# A nanobody against a Corynebacterium I42 family protease inhibitor

The target is a protease inhibitor I42 family protein from Corynebacterium, possibly a single domain of it.

Target sequence: MLMFRALSVPPPQSLSISEIEEPIVLKPEESVRIGVGWHNLSAGTWYALTEVPSPDIVEVEEVNEDPLDPSIDGAGGNTYLVVTALAPGEGTIRVADCFRQMPDVTGICHDDDGPRPTYTVDIVVKEG

Starting nanobody, numbered sequentially along the chain: EVQLAESGGGLVEPGGSLRLSCAASGRTSSIKIMGWGRQAPGKQRELVATISNDGDTSYVDSVKGRFTISRDNAKNTVYLQMNSLKPEDTAVYYCNAWVPLSARGLLLSWGQGTQVTVSS

In silico complex, binder last:
Amino acid sequence: MLMFRALSVPPPQSLSISEIEEPIVLKPEESVRIGVGWHNLSAGTWYALTEVPSPDIVEVEEVNEDPLDPSIDGAGGNTYLVVTALAPGEGTIRVADCFRQMPDVTGICHDDDGPRPTYTVDIVVKEG
Amino acid sequence: EVQLAESGGGLVEPGGSLRLSCAASGRTSSIKIMGWGRQAPGKQRELVATISNDGDTSYVDSVKGRFTISRDNAKNTVYLQMNSLKPEDTAVYYCNAWVPLSARGLLLSWGQGTQVTVSS
């Protein structure tokens, strides 16, 4: 089981949601930074949080990298979720990768080519 | 945070009508899209209808022409008028709302559901 500790700036090793296979274990006041991919809302690419832990257990904040080309208005960038533990408990983060359509009730976005990816990571907050 | 409260479900004969309501409370000014989903016994939950803040509506094919979604922005309430009901419409109906997490993400919020049963 791998345990990750978050910093205010991501560590050199990326924590991509597609690569996380085990629960992330935190103590209160600890954070983790989870990459959820490249997104540009103006181009119709976005992510949907179809499941999140109780806000009593964790706080989830979106953090975005600067665009690679700042001369382009509405440029996209890599998006991260910073998950900060607040109180002991458990929950799940479920993310749908979306293009111009809402997720269905099973948490899946579709496009003309069929279902788009979804990703799941479990969060466990233990007593400090 | 947004809370959603459904009402209006019940038992109705085939060909009958029901009107569902969903009242939103909390940070309702942040809601981007409201809608309805349903989950029939033994099936996955499916989208039924959506309505944007601008009033644009969308429906799944199986309910087009029979169901109408509408909203009262002053009351932060959406309605689902269900006409010409069929037994296959039997399901728990859930209100939902999409709210921004921030610049690129949307967070889905669901109500607790209301049972609709269409039976002779």

All structures and effects on binding described here are computed rather than measured.

## 1. L106M and L108F

Both substitutions lie in the binder's CDR3. Leu106 rests against target Trp46 and pairs its backbone with Tyr47 and Leu49, while Leu108 continues the pairing with Leu49.

According to the prediction, the mutant holds the target less well than the starting design, which remains the incumbent. It has no reliable pose. New side chains may disturb the strand-like pairing, though either could be responsible.

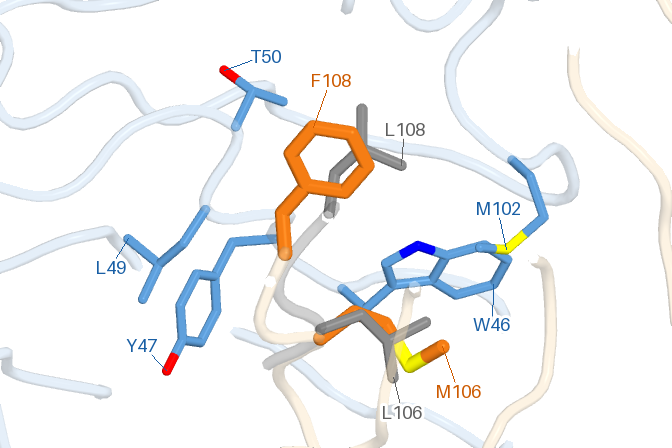
L106M and L108F near target Trp46, Tyr47 and Leu49, with old side chains gray, new ones orange and target residues blue. In every panel, a dashed line is a polar contact in that particular model; the description keeps to bonds found in a majority of the models.

## 2. A103D and L106M

Binder Ala103 makes a backbone hydrogen bond to target Glu62, and Leu106 again gives up its place against Trp46 to methionine.

The modelled mutant roughly matches the incumbent and is not kept. Met106 preserves the pairing and the Trp46 contact and also reaches target Met102. Asp103 only grazes target Leu41, and several loop contacts with Glu62 and Tyr47 disappear, perhaps through repulsion between the acids. Since methionine is tolerated here, suspicion for the first mutant shifts toward L108F.

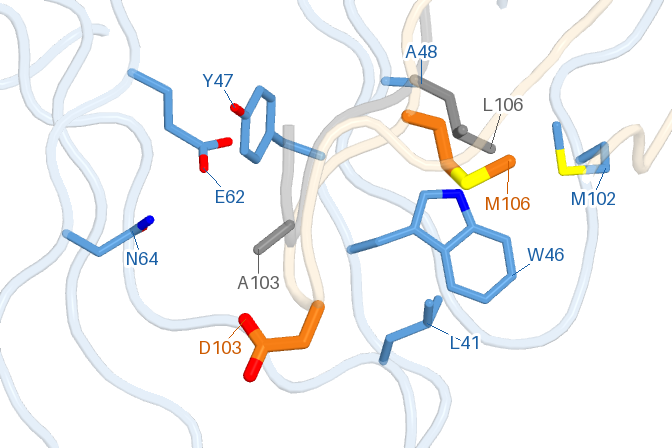
A103D and L106M with target Leu41, Trp46, Glu62 and Met102.

## 3. A103H and L108E

Binder Ala103 and Leu108 both bond through their backbones, to target Glu62 and Leu49 respectively.

Predicted association is disfavored relative to the incumbent, and the placement becomes uncertain. A carboxylate may sit poorly near hydrophobic Leu49, but the histidine could also contribute.

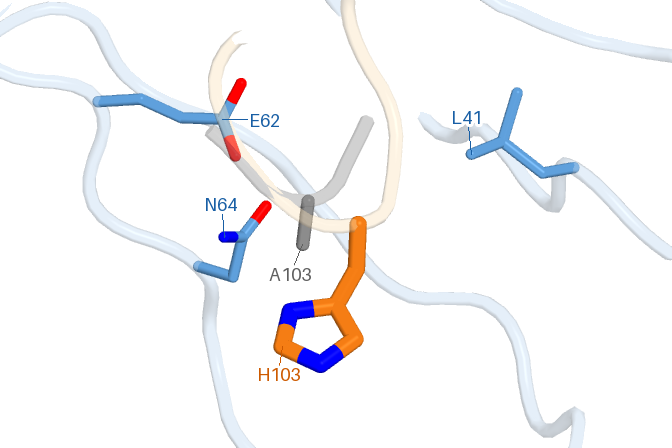
A103H near target Leu41, Glu62 and Asn64.

## 4. S102K and R104Q

Binder Ser102 hydrogen-bonds to target Glu62. Arg104 lies against the target's His39, Tyr47, Asn64 and Gly77, hydrogen-bonding to Asn64, Thr79 and the Gly77 backbone, while its own backbone engages Tyr47 and Glu62.

Computed binding goes down, with no dependable pose. Glutamine is shorter and lacks the guanidinium group, so it probably cannot sustain that network. A lysine near Glu62 evidently does not rescue the pair.

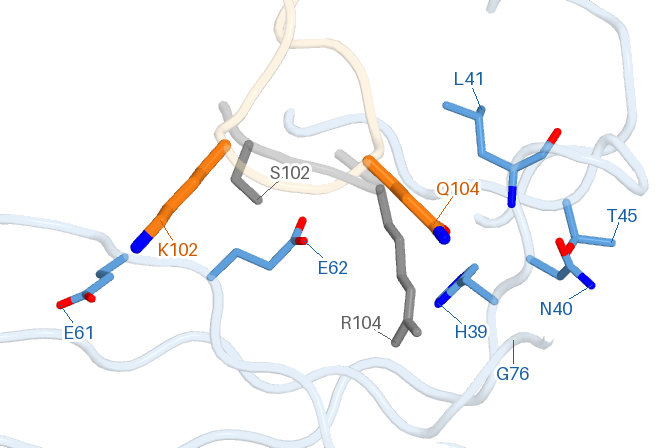
S102K and R104Q overlaid on the incumbent's pose, near target His39, Leu41 and Glu62.

## 5. L101R and L106I

Binder Leu101 only skims target Tyr47, Leu49, Val60, Glu62 and Leu81. Leu106 sits in the paired segment beside Trp46.

The predicted outcome is a decline, and no convincing complex forms. Arginine brings charge to a mostly hydrophobic patch, and isoleucine branches close to the paired backbone. Either might be costly.

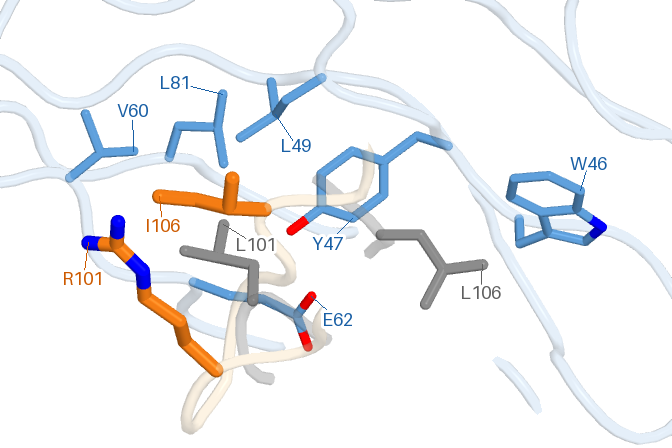
L101R and L106I overlaid on the incumbent's pose, near target Trp46, Tyr47, Leu49 and Val60.

## 6. S102T and G105D

Binder Ser102 and the backbone of Gly105 both hydrogen-bond to target Glu62.

These substitutions are predicted to weaken the binder's hold, leaving its position unresolved. Aspartate probably costs the loop glycine's conformational freedom while bringing a like charge toward Glu62. The threonine's share is unknown.

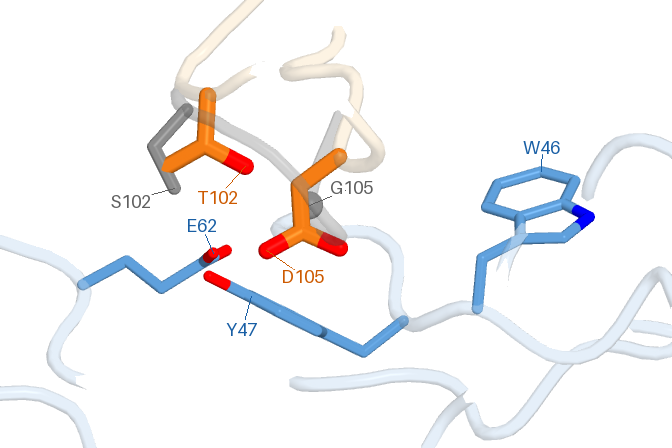
S102T and G105D overlaid on the incumbent's pose, near target Trp46, Tyr47 and Glu62.

## 7. W98R and A103F

Binder Trp98 covers target Ala48, Thr50, Met102 and Pro103, and Ala103 bonds to Glu62.

With both substitutions in place, the model has the binder underperforming the incumbent and finds no trustworthy pose. Arginine is probably a poor replacement for a broad indole on this largely nonpolar surface, although Phe103 cannot be excluded.

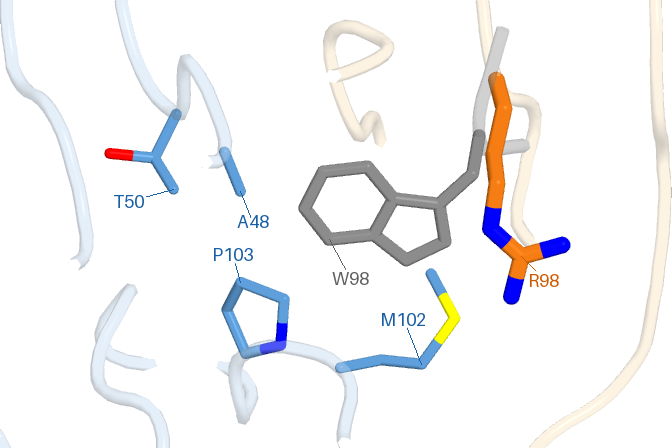
W98R with target Ala48, Thr50, Met102 and Pro103.

## 8. R104M and L106Y

Binder Arg104 supplies the polar network around target Asn64, Gly77 and Thr79, while Leu106 contacts Trp46.

Association is again computed to be less favorable, without a settled pose. Methionine offers length but cannot donate arginine's side-chain hydrogen bonds, which makes it the likelier cause.

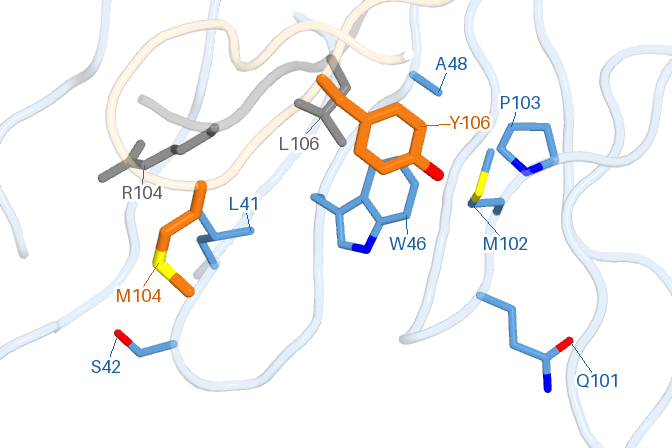
R104M and L106Y overlaid on the incumbent's pose, near target Leu41, Trp46 and Met102.

## 9. T50G and L106N

Binder Thr50, in CDR2, has no persistent target contact. Leu106 leans on target Trp46.

Predicted binding falls, and the pose is ill defined. Asparagine removes hydrophobic surface from beside the indole, and glycine may loosen the binder's own strand.

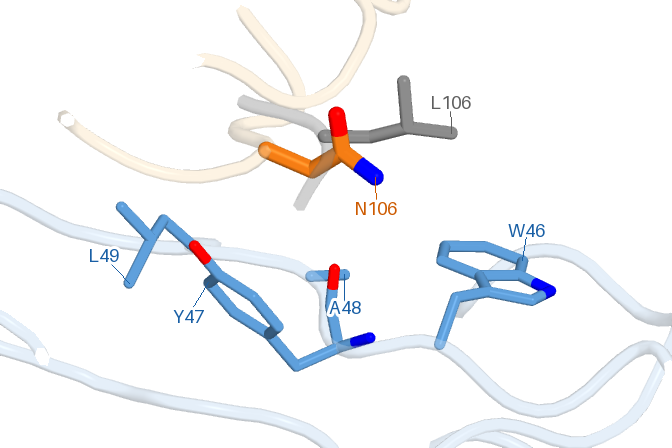
L106N overlaid on the incumbent's pose, near target Trp46, Tyr47, Ala48 and Leu49.

## 10. S58E and A103M

Binder Ser58, in CDR2, makes no lasting contact, while Ala103 bonds through its backbone to target Glu62.

The predicted outcome is an improvement, and this mutant becomes the incumbent. Glu58 hydrogen-bonds to the backbone of target Val105, and Met103 retains the Glu62 bond. The longer side chain at 58 plausibly adds an anchor away from CDR3, though the substitutions are not tested separately.

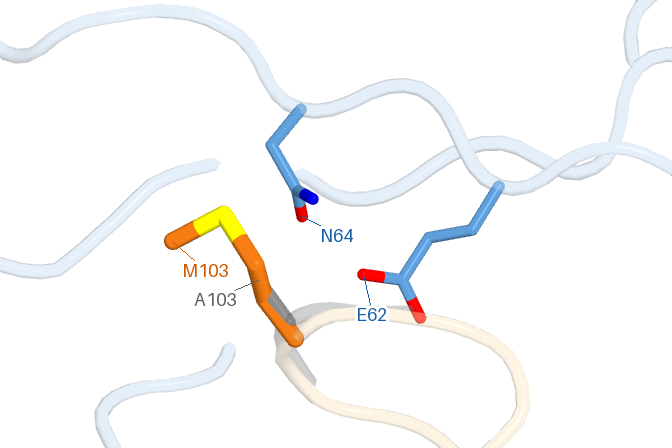
A103M beside target Glu62 and Asn64.

## 11. T50S and L101W

In the new incumbent, binder Thr50 contacts target Val105, and Leu101 lies against Glu62.

According to the prediction, this pair holds the target better, so both substitutions are carried forward. Trp101 spreads across the target's Tyr47, Leu49, Val60, Glu61, Glu62 and Leu81, while Ser50 only brushes Val105. Binder Lys32 reaches target Met102, and binder Ser102 bonds to Tyr47, although Gly105 loses its bond to Glu62. An aromatic ring filling the hydrophobic patch is the likeliest explanation.

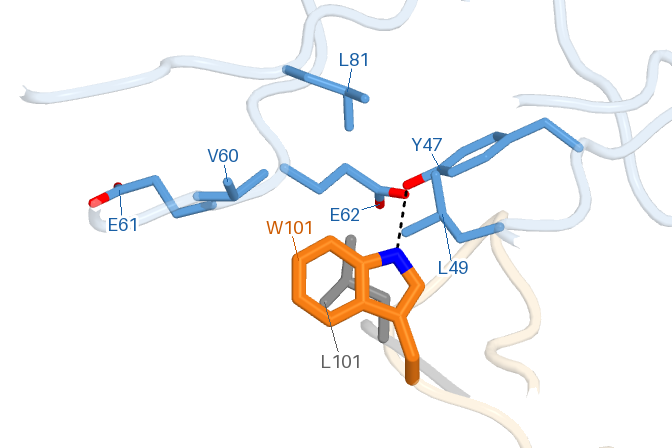
L101W with target Tyr47, Leu49, Val60, Glu62 and Leu81.

## 12. S102A and M103S

Binder Ser102 now hydrogen-bonds to target Tyr47 and Glu62, and Met103 holds the backbone bond to Glu62.

The modelled mutant outbinds the incumbent and replaces it. Ala102 stays against Glu62 without the hydroxyl's bonds, Ser103 keeps the backbone bond, and binder Trp98 loses contact with target Met102. These contacts do not explain the gain.

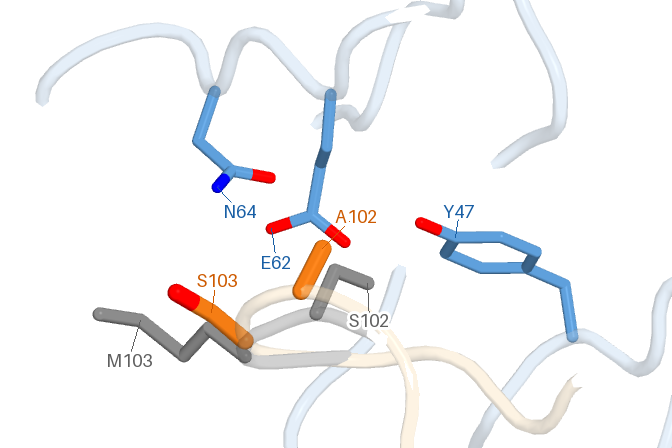
S102A and M103S near target Tyr47, Glu62 and Asn64.

## 13. S50M and W101F

Binder Ser50 scarcely reaches target Val105, while Trp101 covers the patch around Tyr47, Leu49 and Val60.

Predicted association is favored over the incumbent, and this mutant takes over. Met50 lies against target Asp104 and Val105, and Phe101 retains Tyr47, Leu49 and Val60 while releasing Glu61 and Leu81. The binder's own Val60 joins in at Val105, and Ser103 bonds to target Asn64. Better burial of Val105 may drive the gain, with the smaller ring sufficient at 101.

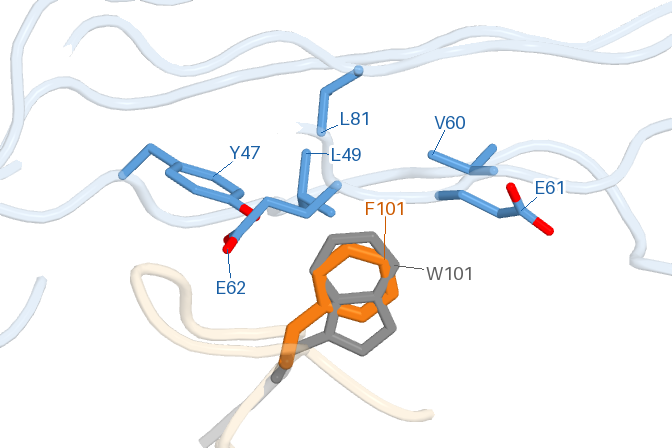
W101F with target Tyr47, Leu49, Val60, Glu61 and Leu81.

## 14. L107Y and L108F

Binder Leu107 nestles against target Leu49 and Val52. Leu108 pairs with Leu49 and now also contacts target Thr50.

Computed binding drops sharply, and no credible pose remains. The rings may be too bulky for this end of the paired segment, consistent with the earlier L108F mutant.

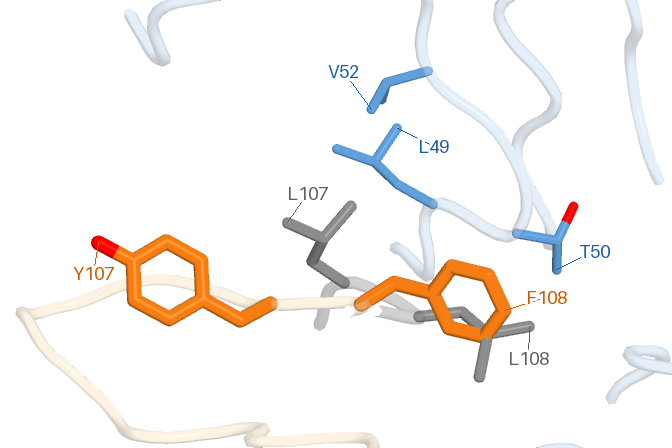
L107Y and L108F overlaid on the incumbent's pose, near target Leu49, Thr50 and Val52.

## 15. L107M and L108S

The same binder leucines, facing target Leu49, Thr50 and Val52, become methionine and serine.

The predicted outcome is a large decline. Met107 keeps its predecessor's contacts, but Ser108 loses the backbone pairing and hardly meets Leu49 or Thr50. Farther off, binder Leu47 leaves target Thr106, and Glu58 loses its bond to Val105. Leucine's size and hydrophobicity at 108 may help seat the whole binder.

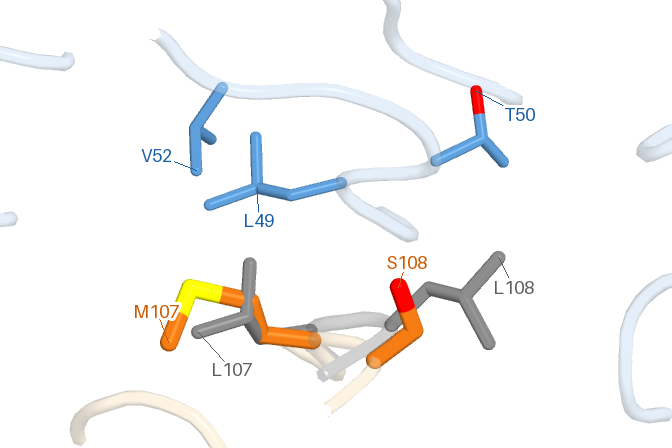
L107M and L108S with target Leu49, Thr50 and Val52.

## 16. E58T and A102H

Binder Glu58 contacts target Asp104 and Val105 and bonds to the Val105 backbone, despite Asp104's like charge. Ala102 touches Glu62.

The prediction has this mutant holding the target less well, so it is dropped. Thr58 makes no stable contact, while His102 lies against target Glu61 and Glu62. Losing the Val105 bond probably outweighs any relief from repulsion, though histidine may also crowd the loop.

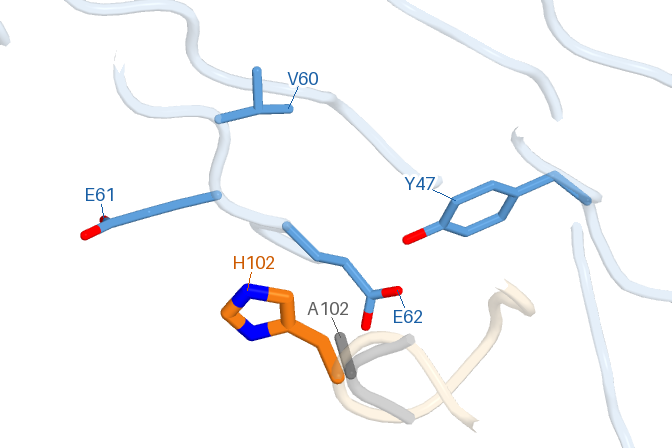
A102H near target Tyr47, Glu61 and Glu62.

## 17. E58D and L106Y

Binder Glu58 bonds to target Val105, and Leu106 contacts Trp46, Ala48 and Met102 alongside its backbone pairing.

The modelled mutant about matches the incumbent, which stays. Asp58 keeps the Val105 bond, and Tyr106 keeps the pairing, Trp46 and Met102, but not Ala48. Binder Trp98 regains target Met102, while binder Leu47 and Val60 lose target Thr106 and Val105. Tyrosine's tolerance here points toward R104M as the problem in mutant 8.

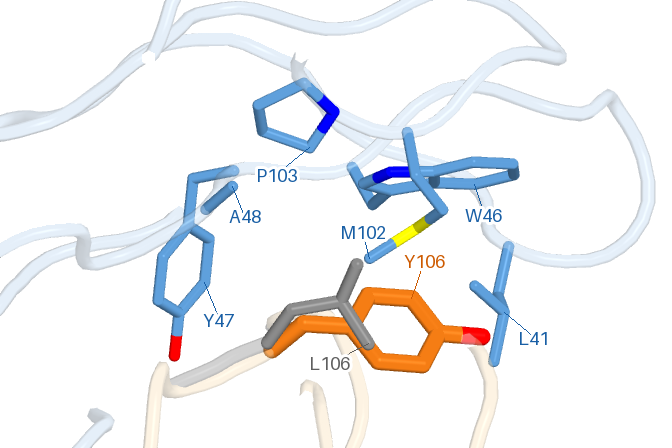
L106Y with target Trp46, Tyr47, Ala48 and Met102.

## The best design and what this target wants

Mutant 13 is the best overall, carrying T50M, S58E, L101F, S102A and A103S. Its interface is confidently modelled, and it is predicted to bind far better than the start.

Final sequence: EVQLAESGGGLVEPGGSLRLSCAASGRTSSIKIMGWGRQAPGKQRELVAMISNDGDTEYVDSVKGRFTISRDNAKNTVYLQMNSLKPEDTAVYYCNAWVPFASRGLLLSWGQGTQVTVSS

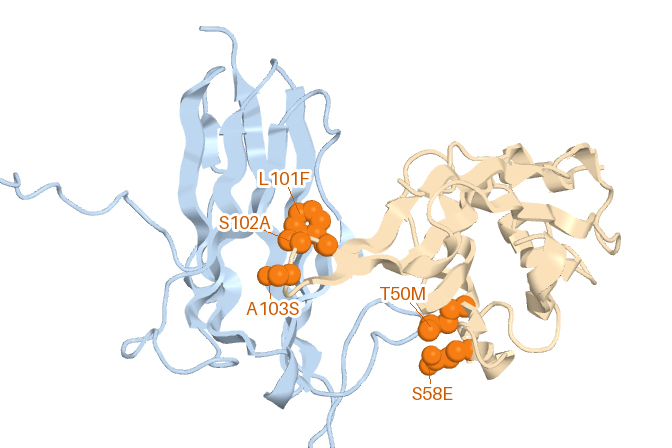
The final complex, with the target pale blue, the binder pale orange and side chains that differ from the start as orange spheres.

The predictions favor a CDR3 that pairs its backbone with target Tyr47 and Leu49 through binder positions 104, 106 and 108. They favor keeping Arg104 for its polar network, Trp98 over target Ala48, Thr50 and Pro103, and leucines at 107 and 108. Binder position 106 accepts leucine, methionine or tyrosine against Trp46, and 101 does best with an aromatic ring on the target's Tyr47, Leu49 and Val60. Small residues at binder 102 and 103 suit the turn around Glu62. At a second site, target Val105 is best served by methionine at binder 50 and a carboxylate at 58 that reaches its backbone.

The predictions disfavor mutants that replace binder Trp98, Arg104, Gly105 or Leu108, put charge at 101, or place isoleucine or asparagine at 106. Every substitution was tested with a partner, so these individual preferences remain inferences.